# Changing an antibody's interface with toxin HicA

The target is the bacterial toxin HicA: MSQPIFQQLQHGQELSFNEVQRLIGQLGFRQVSLSRLHFIYAHDKVRELLSLQNADGKVKSWQLRQILYLVQKYQLEEV

The starting Fv, with heavy (HC) and light (LC) chains each numbered sequentially: VH: EVQLVESGGGLVQPGGSLRLSCAASGYDIEFYAIHWVRQAPGKGLEWVARVQPGEGSTSYNQKFKGRFTLSVDNSKNTAYLQMNSLRAEDTAVYYCARFIMDWWGQGTLVTVSS VL: DIQMTQSPSSLSASVGDRVTITCRSSQSIDDSESGNLLHWYQQKPGKAPKLLIYTTSHLGSGVPSRFSGSGSGTDFTLTISSLQPEDFATYFCSQQNDLSATFGQGTKVEIK

Predicted structure:
């Protein structure tokens, strides 16, 4: 769990929504939602789906905790 | 393993009240919305309401006109559906389901009968 | 509110048949700006529904590849390419957004 991407996400409160999207994309999450307000992501190794909303250019703290939880649960690495 | 377990169903007289619980395990409920969906015997699925426990936002099927209220206790990882002024037509199995309803509980039966 | 209408309400089929179920929405729901999502669920008697297809065409976890979804605008389909004994069930479509969800009335698939 010492990946550079994981370390960046641990400080995700300092990141924009777009930067978080880029980081989870680098971990293999793919956007499957067509909605501009709902960003639903799937990952081949992750059973759960991930949902994010753009909150004035930021990701809410509970959504960042969700991302970190999934990265740790599934031992996700940069692809 | 993600699991949702409904409880609190039972027999209640018309005009009565009942509180249903949706206990989640295997994840923190703040991460995903919780829906309540009901199914009357032999009928289809009817959406009741949803809550986003991470922010507390709620929305309700207007059919129920404020008789039903959602709440969340994050310390117990549980969502609740308070049902008031119950009527015979509220008789159904009540399910809780998460997010895009990718996970469902097994349901709890509510019977409203004299 | 968006109404969802399924067709047919019931059907009888044999193992190995190709089955198609349609779902029509009262308003277009493939607009990425509106945020409406179209899903398909399977329900067997006495059991909770199970997600089959999410966001029109994506398979749910553990769902066999004989299931597929397609559609756009107001017209959506669920297809079972070769019906198996375990596929006899009732199928529901649903649309969801931030404010509400609506289900179709269901399609019962019975063994012939």
């Amino acid at each position: 769990m010492s990946q550079p991407i994981f370390q960046q996400l641990q400080h995700g409160q300092e990141l924009s929504f777009n930067e978080v999207q880029r980081l989870i994309g680098q971990l293999g999450f793919r956007q499957v939602s067509l909605s501009r307000l709902h960003f639903i992501y799937a990952h081949d190794k992750v059973r759960e789906l991930l949902s994010l909303q753009n909150a004035d250019g930021k990701v809410k703290s509970w959504q960042l905790r969700q991302i970190l939880y999934l990265v740790q649960k599934y031992q996700l690495e940069e692809v | 393993e993600v699991q949702l377990v409904e409880s609190g169903g039972g027999l209640v007289q018309p005009g009565g009240s009942l509180r249903l619980s949706c206990a989640a395990s295997g994840y923190d409920i703040e991460f995903y919305a919780i829906h309540w969906v009901r199914q009357a015997p032999g009928k289809g699925l009817e959406w009741v309401a949803r809550v986003q426990p991470g922010e507390g936002s709620t929305s309700y099927n207007q059919k129920f006109k404020g008789r039903f209220t959602l709440s969340v206790d994050n310390s117990k990882n549980t969502a609740y559906l308070q049902m008031n002024s119950l009527r015979a037509e509220d008789t159904a199995v009540y399910y809780c389901a998460r997010f895009i309803m990718d996970w469902w509980g097994q349901g709890t039966l509510v019977t409203v009968s004299s | 509110d968006i109404q969802m209408t399924q067709s047919p309400s019931s059907l009888s089929a044999s193992v190995g048949d190709r089955v198609t179920i349609t779902c029509r929405s009262s308003q277009s729901i493939d607009d990425s700006e509106s945020g409406n999502l179209l899903h398909w669920y399977q329900q067997k008697p006495g059991k909770a529904p199970k997600l089959l297809i999410y966001t029109t065409s994506h398979l749910g976890s553990g769902v066999p590849s004989r299931f597929s979804g397609s559609g756009s605008g107001t017209d959506f389909t669920l297809t079972i390419s070769s019906l198996q004994p375990e596929d006899f069930a009732t199928y529901f479509c649903s649309q969801q957004n931030d404010l509400s969800a609506t289900f179709g009335q269901g399609t019962k698939v019975e063994i012939k």

All structures and binding effects here are computed predictions, with no experimental measurement behind them.

## Candidate 1

Carrying HC Phe99Tyr and LC Asp98Phe, the antibody is predicted to bind more strongly than the starting design, and becomes the current lead. In CDR-H3, Tyr99 gives up contact with target Ile40 but hydrogen-bonds to the backbone of Ser51 in a HicA strand. In CDR-L3, the aspartate only grazes the target, whereas Phe98 rests against HicA's His38 and Gln53. Either the new bond or the aromatic packing could supply the gain.

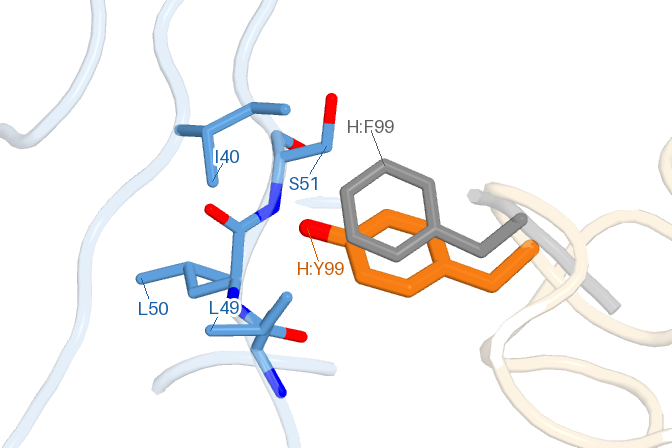
HC Phe99Tyr, with the old side chain gray, the new one orange, and target residues including Ile40, Leu49 and Ser51 blue. Throughout, dashed lines are the polar contacts of just the one model drawn; the text counts only contacts that most of the models share.

## Candidate 2

With HC Tyr32Phe present, the hold on HicA is expected to tighten, and the change is kept. This CDR-H1 ring stays against target Glu48 and Gln66 and now also reaches Tyr69 on the target helix. Without its hydroxyl, it may settle more comfortably there. The effects spread: HC Arg98 gains a salt bridge to target Glu48, while HC Glu30 loses one to target Arg65.

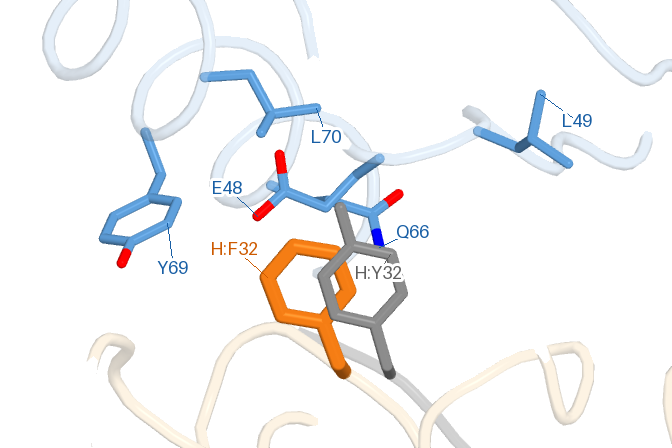
HC Tyr32Phe beside target Glu48, Gln66 and Tyr69.

## Candidate 3

LC Gly35Tyr and LC Tyr54Ile modify the antibody, and its predicted affinity holds about steady, so the current lead stays. Tyr35 in CDR-L1 keeps the backbone hydrogen bond to target His38 and adds packing against HicA's Leu37 and Gln53. The smaller framework Ile54 retains target Leu49 but lets go of Val32, and HC Glu55 loses its salt bridge to target Lys60. Gains and losses may cancel.

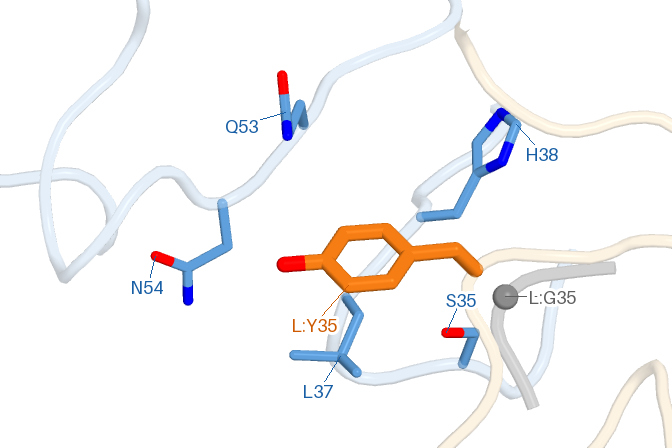
LC Gly35Tyr near target Leu37, His38 and Gln53.

## Candidate 4

Computed against the current lead, HC Glu55Asp with LC Phe98Asp is strongly negative for binding, and neither is kept. In CDR-H2, the shorter Asp55 loses the salt bridge to target Lys60 and only brushes Trp62. LC Asp98 hydrogen-bonds to target His38 and Gln53, but the ring's broad contact with those residues, Ser51 and Leu52 disappears. Hydrogen bonds that must compete with water are probably poor compensation.

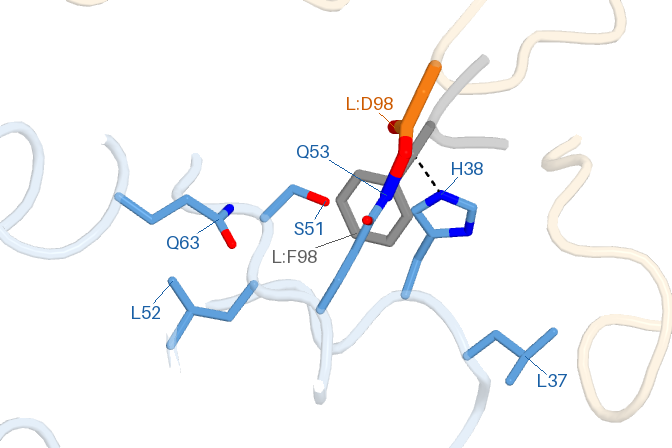
LC Phe98Asp among target His38, Ser51, Leu52 and Gln53.

## Candidate 5

The predicted affinity of the HC Tyr99Asn and LC Gly35Arg variant comes out ahead, making it the current lead. Asn99 trades the tyrosine's contacts with target Ser51 and Gln66 for a hydrogen bond to the backbone of target Leu49. LC Arg35 preserves the backbone bond to target His38 and leans on neighbouring Leu37, without forming a salt bridge. The credit cannot be divided, but a ring at HC 99 appears dispensable in this pairing.

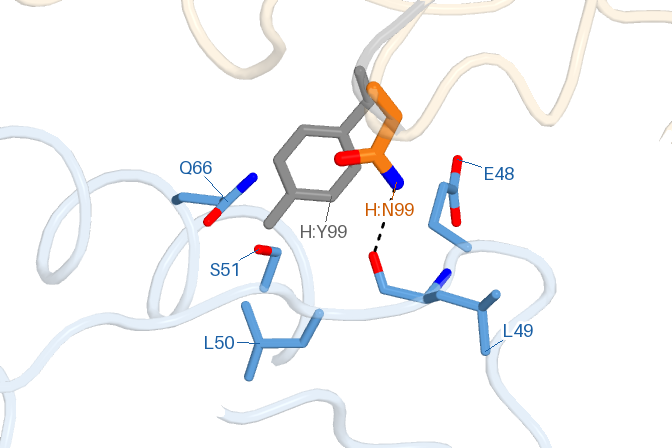
HC Tyr99Asn with target Leu49, Ser51 and Gln66.

## Candidate 6

On this prediction, HC Arg98Ser and HC Ile100Tyr would weaken binding, so both CDR-H3 changes are dropped. Where isoleucine touches target Leu49, Tyr100 also spreads over HicA's His38, Ile40 and Ser51, adding hydrogen bonds. However, Ser98 cannot replace the salt bridge to target Glu48, and HC Asn99 loses its bond to the target backbone. These losses plausibly outweigh the larger footprint.

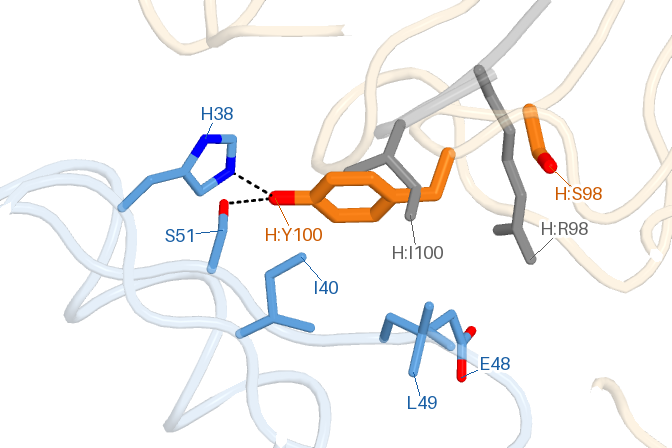
HC Arg98Ser and Ile100Tyr facing target His38, Ile40, Glu48, Leu49 and Ser51.

## Candidate 7

Carrying HC Glu30Thr and LC Phe98His, the antibody is predicted to bind far more weakly, and the current lead stands. HC position 30 in CDR-H1 hardly engages HicA with either side chain. LC His98 keeps target Gln53 but loses His38 and Leu52, suggesting that a smaller, more polar ring covers this patch poorly. HC Asp28 also comes away from target Tyr69.

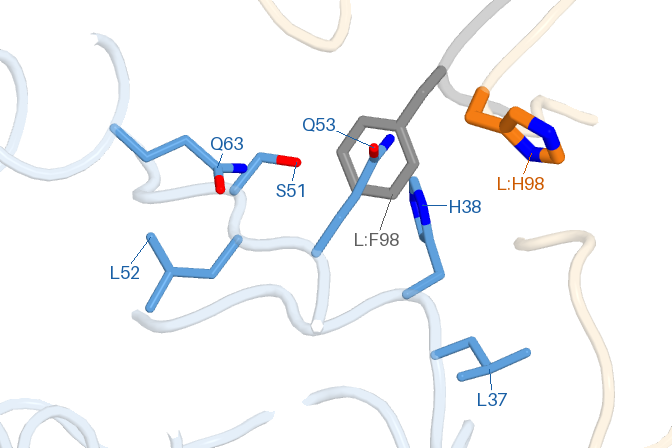
LC Phe98His beside target His38, Leu52 and Gln53.

## Candidate 8

With HC Ile100Leu in place, the modelled grip on HicA stays about the same, and the change is not adopted. Leucine keeps target Leu49 and adds Ile40, while LC Tyr54 loses its own contact with that isoleucine. This hydrophobic patch seems to accept either aliphatic shape.

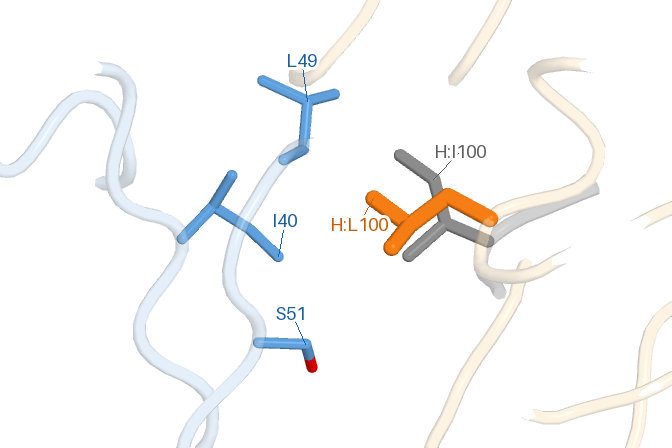
HC Ile100Leu next to target Ile40, Leu49 and Ser51.

## Candidate 9

HC Phe31Arg and HC Glu55Arg go in together, and predicted affinity falls sharply, so both are discarded. In the current lead, HC Phe31 lies against target Arg65 and Tyr69, and HC Glu55 pairs with target Lys60. Arginines would bring positive charge toward an already basic surface. Repulsion is a reasonable guess, but the variant cannot be placed reliably on HicA, so its contacts are unknown.

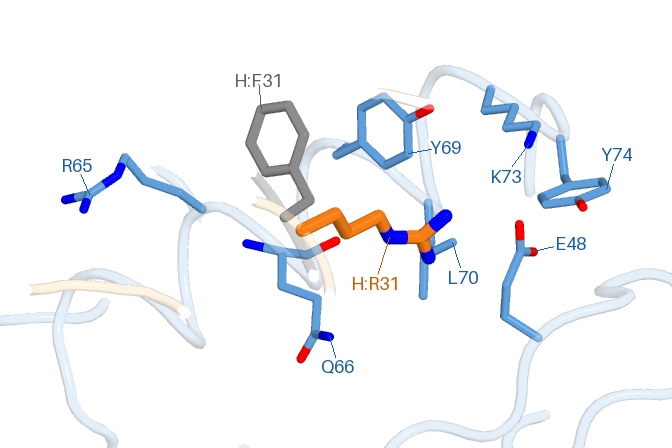
HC Phe31Arg, laid onto the earlier design's pose, near target Arg65, Gln66 and Tyr69.

## Candidate 10

For HC Gly54Trp with LC Leu37Phe, the computed outcome is negative for binding, and the current lead remains. Trp54 in CDR-H2 meets target Trp62 and Arg65 but forfeits glycine's backbone hydrogen bond to the latter. Phe37 in CDR-L1 keeps target His38 and Ile40 and adds Ser33 and Ser35. The extra bulk may unsettle its neighbours, since the salt bridge from HC Glu55 to target Lys60 also goes.

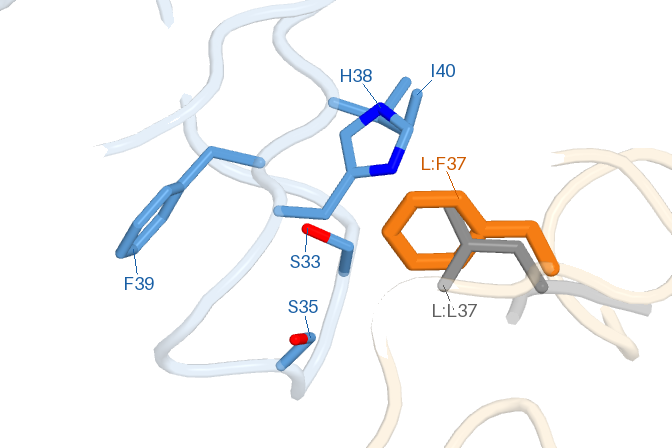
LC Leu37Phe with target Ser33, Ser35, His38 and Ile40.

## Candidate 11

Set against the current lead, the HC Gln52Glu and LC Phe98Asp variant comes out far behind in predicted affinity and is dropped. Glutamine in CDR-H2 rests on target Trp62, which glutamate only skims, and nearby HC Glu55 loses its bonds to target Lys60 and Trp62. LC Asp98 replaces the aromatic packing with a hydrogen bond to target Gln53. Both sites probably contribute.

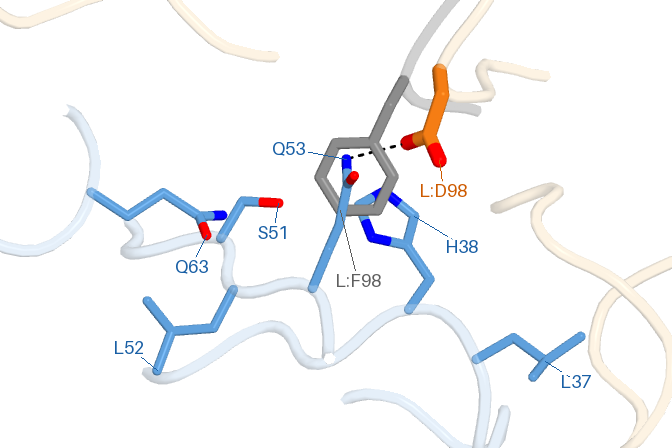
LC Phe98Asp opposite target His38, Leu52 and Gln53.

## Candidate 12

On this prediction, HC Phe31Leu and LC Tyr54Val would strengthen binding, and this candidate becomes the current lead. Leu31 does what the ring does, lying against target Arg65 and Tyr69 with a backbone hydrogen bond to Gln66. LC Val54 keeps target Leu49 but gives up Val32 and Ile40. HC Trp103 gains contact with target Glu48 as HC Phe32 loses it. The contacts do not readily explain the improvement.

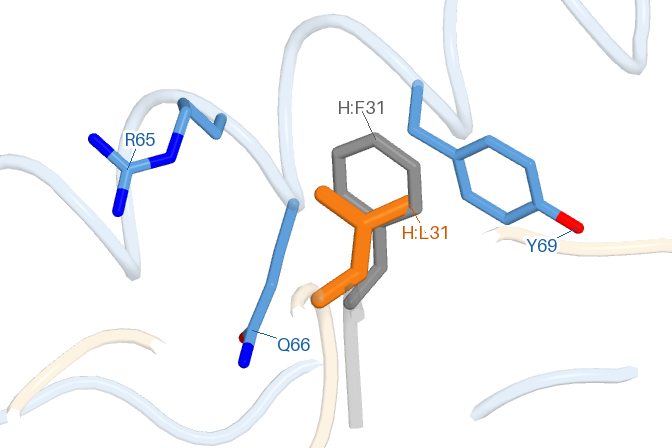
HC Phe31Leu alongside target Arg65, Gln66 and Tyr69.

## Candidate 13

Carrying LC Glu33Arg, the antibody is predicted to bind much like the current lead, which is retained. The CDR-L1 glutamate forms a salt bridge with target Arg36, while arginine merely grazes target Leu37. That bridge appears to contribute little, perhaps because water screens it.

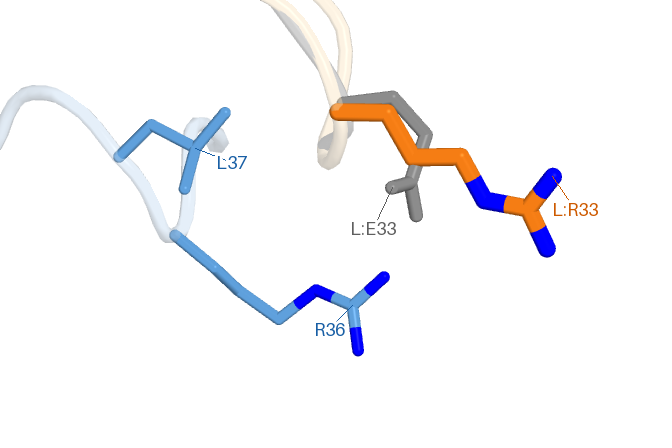
LC Glu33Arg near target Arg36 and Leu37.

## Candidate 14

With LC Ser34Tyr and LC Val54Tyr present, the hold is expected to loosen greatly, so neither is kept. Tyr34 exchanges a backbone hydrogen bond to target Ser35 for contact with target Leu37. The restored LC Tyr54 touches only target Leu49, as valine does. The pose shifts, and LC Ser32 and Arg35 lose their backbone bonds to target Arg36 and His38. A bulky residue at LC 34 may pry these loops apart.

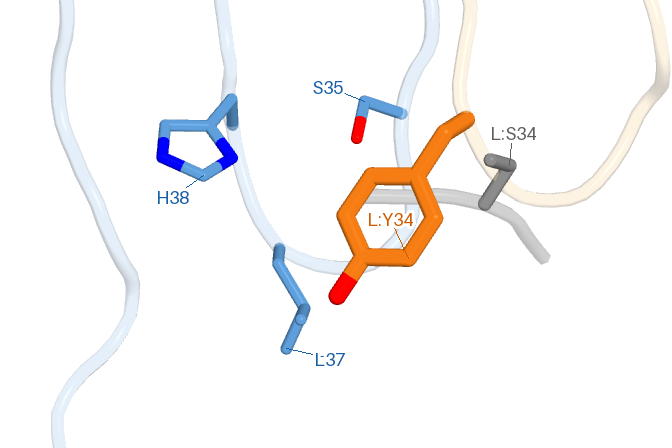
LC Ser34Tyr beside target Ser35, Leu37 and His38.

## Candidate 15

LC Ser32Ile and LC Thr55Lys modify the antibody, and its computed affinity falls steeply, leaving the current lead in place. Ile32 touches target Leu34 but loses the main-chain pairing with target Arg36. In CDR-L2, Lys55 lies along target Val32 and Ser33, without threonine's hydrogen bond to the Val32 backbone or its contact with Ile40. Small polar residues seem better suited to approaching this loop.

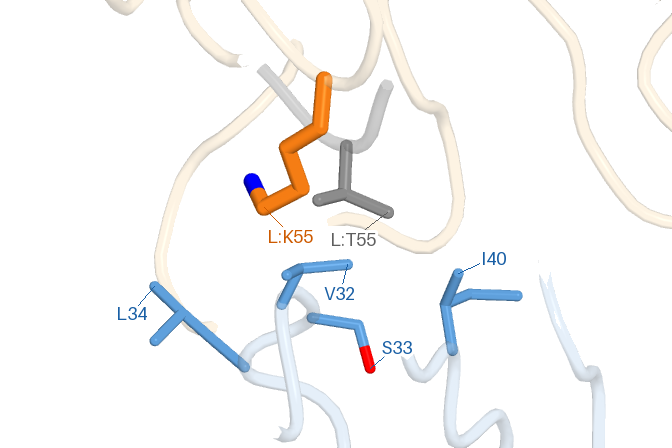
LC Thr55Lys with target Val32, Ser33 and Ile40.

## Candidate 16

Computed against the current lead, HC Ile100Leu with LC Asp31Ser is essentially flat for binding, and neither is carried forward. Both side chains at HC 100 cover target Ile40 and Leu49, echoing the tolerance seen earlier. LC position 31 in CDR-L1 remains at the fringe of target Leu34 and Ser35, so little seems to be at stake there.

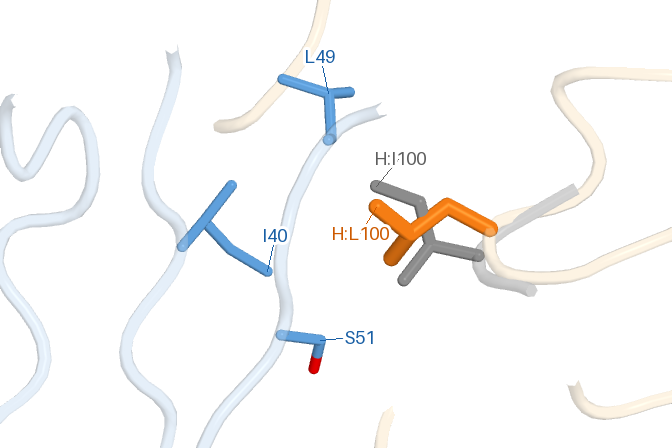
HC Ile100Leu facing target Ile40, Leu49 and Ser51.

## Candidate 17

The predicted affinity of the LC Ser34Gly and LC Phe98Asp variant comes out behind, and the current lead stays. Gly34 keeps the backbone bond to target Ser35, but LC Ser32 and Glu33 both release target Arg36, possibly because glycine makes the loop more flexible. LC Asp98 scarcely reaches target Gln53 and leaves His38 and Leu52 without the ring's cover.

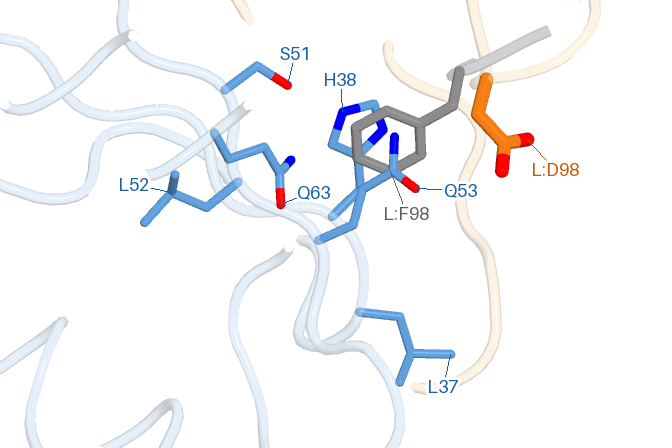
LC Phe98Asp near target His38, Leu52 and Gln53.

## The resulting design and what HicA favours

The best design is candidate 12, predicted to bind far better than the start and with a confidently modelled interface. It carries HC Phe31Leu, Tyr32Phe and Phe99Asn, together with LC Gly35Arg, Tyr54Val and Asp98Phe.

Its sequence: VH: EVQLVESGGGLVQPGGSLRLSCAASGYDIELFAIHWVRQAPGKGLEWVARVQPGEGSTSYNQKFKGRFTLSVDNSKNTAYLQMNSLRAEDTAVYYCARNIMDWWGQGTLVTVSS VL: DIQMTQSPSSLSASVGDRVTITCRSSQSIDDSESRNLLHWYQQKPGKAPKLLIVTTSHLGSGVPSRFSGSGSGTDFTLTISSLQPEDFATYFCSQQNFLSATFGQGTKVEIK

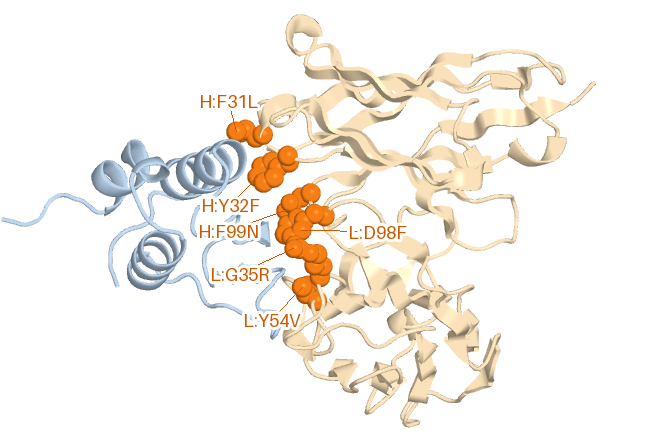
The final complex, with HicA pale blue, the antibody pale orange and side chains that differ from the start as orange spheres.

The predictions favour nonpolar side chains against the HicA helix bearing Arg65, Gln66 and Tyr69: leucine or phenylalanine at HC 31, and phenylalanine at HC 32, the only improvement isolated as a single change. They also favour LC Phe98 over target His38, Leu52 and Gln53. Every candidate replacing it with aspartate or histidine does worse, though always alongside another change. Target Ile40 and Leu49 accept isoleucine or leucine at HC 100, and valine appears sufficient at LC 54.

Around this packing, the favoured design pairs HC Glu55 with target Lys60 and HC Arg98 with target Glu48, rests HC Gln52 on target Trp62, and bonds HC Asn99 to the target backbone. Small polar residues at LC 32, 34 and 55 follow HicA's loop from Val32 to His38, while LC 35 has room for a long side chain.

The predictions argue against arginines facing the basic Lys60 and Arg65 surface of the target, against shortening HC Glu55, and against bulk that adds contact at the expense of backbone hydrogen bonds, although each of these cautions rests on paired changes.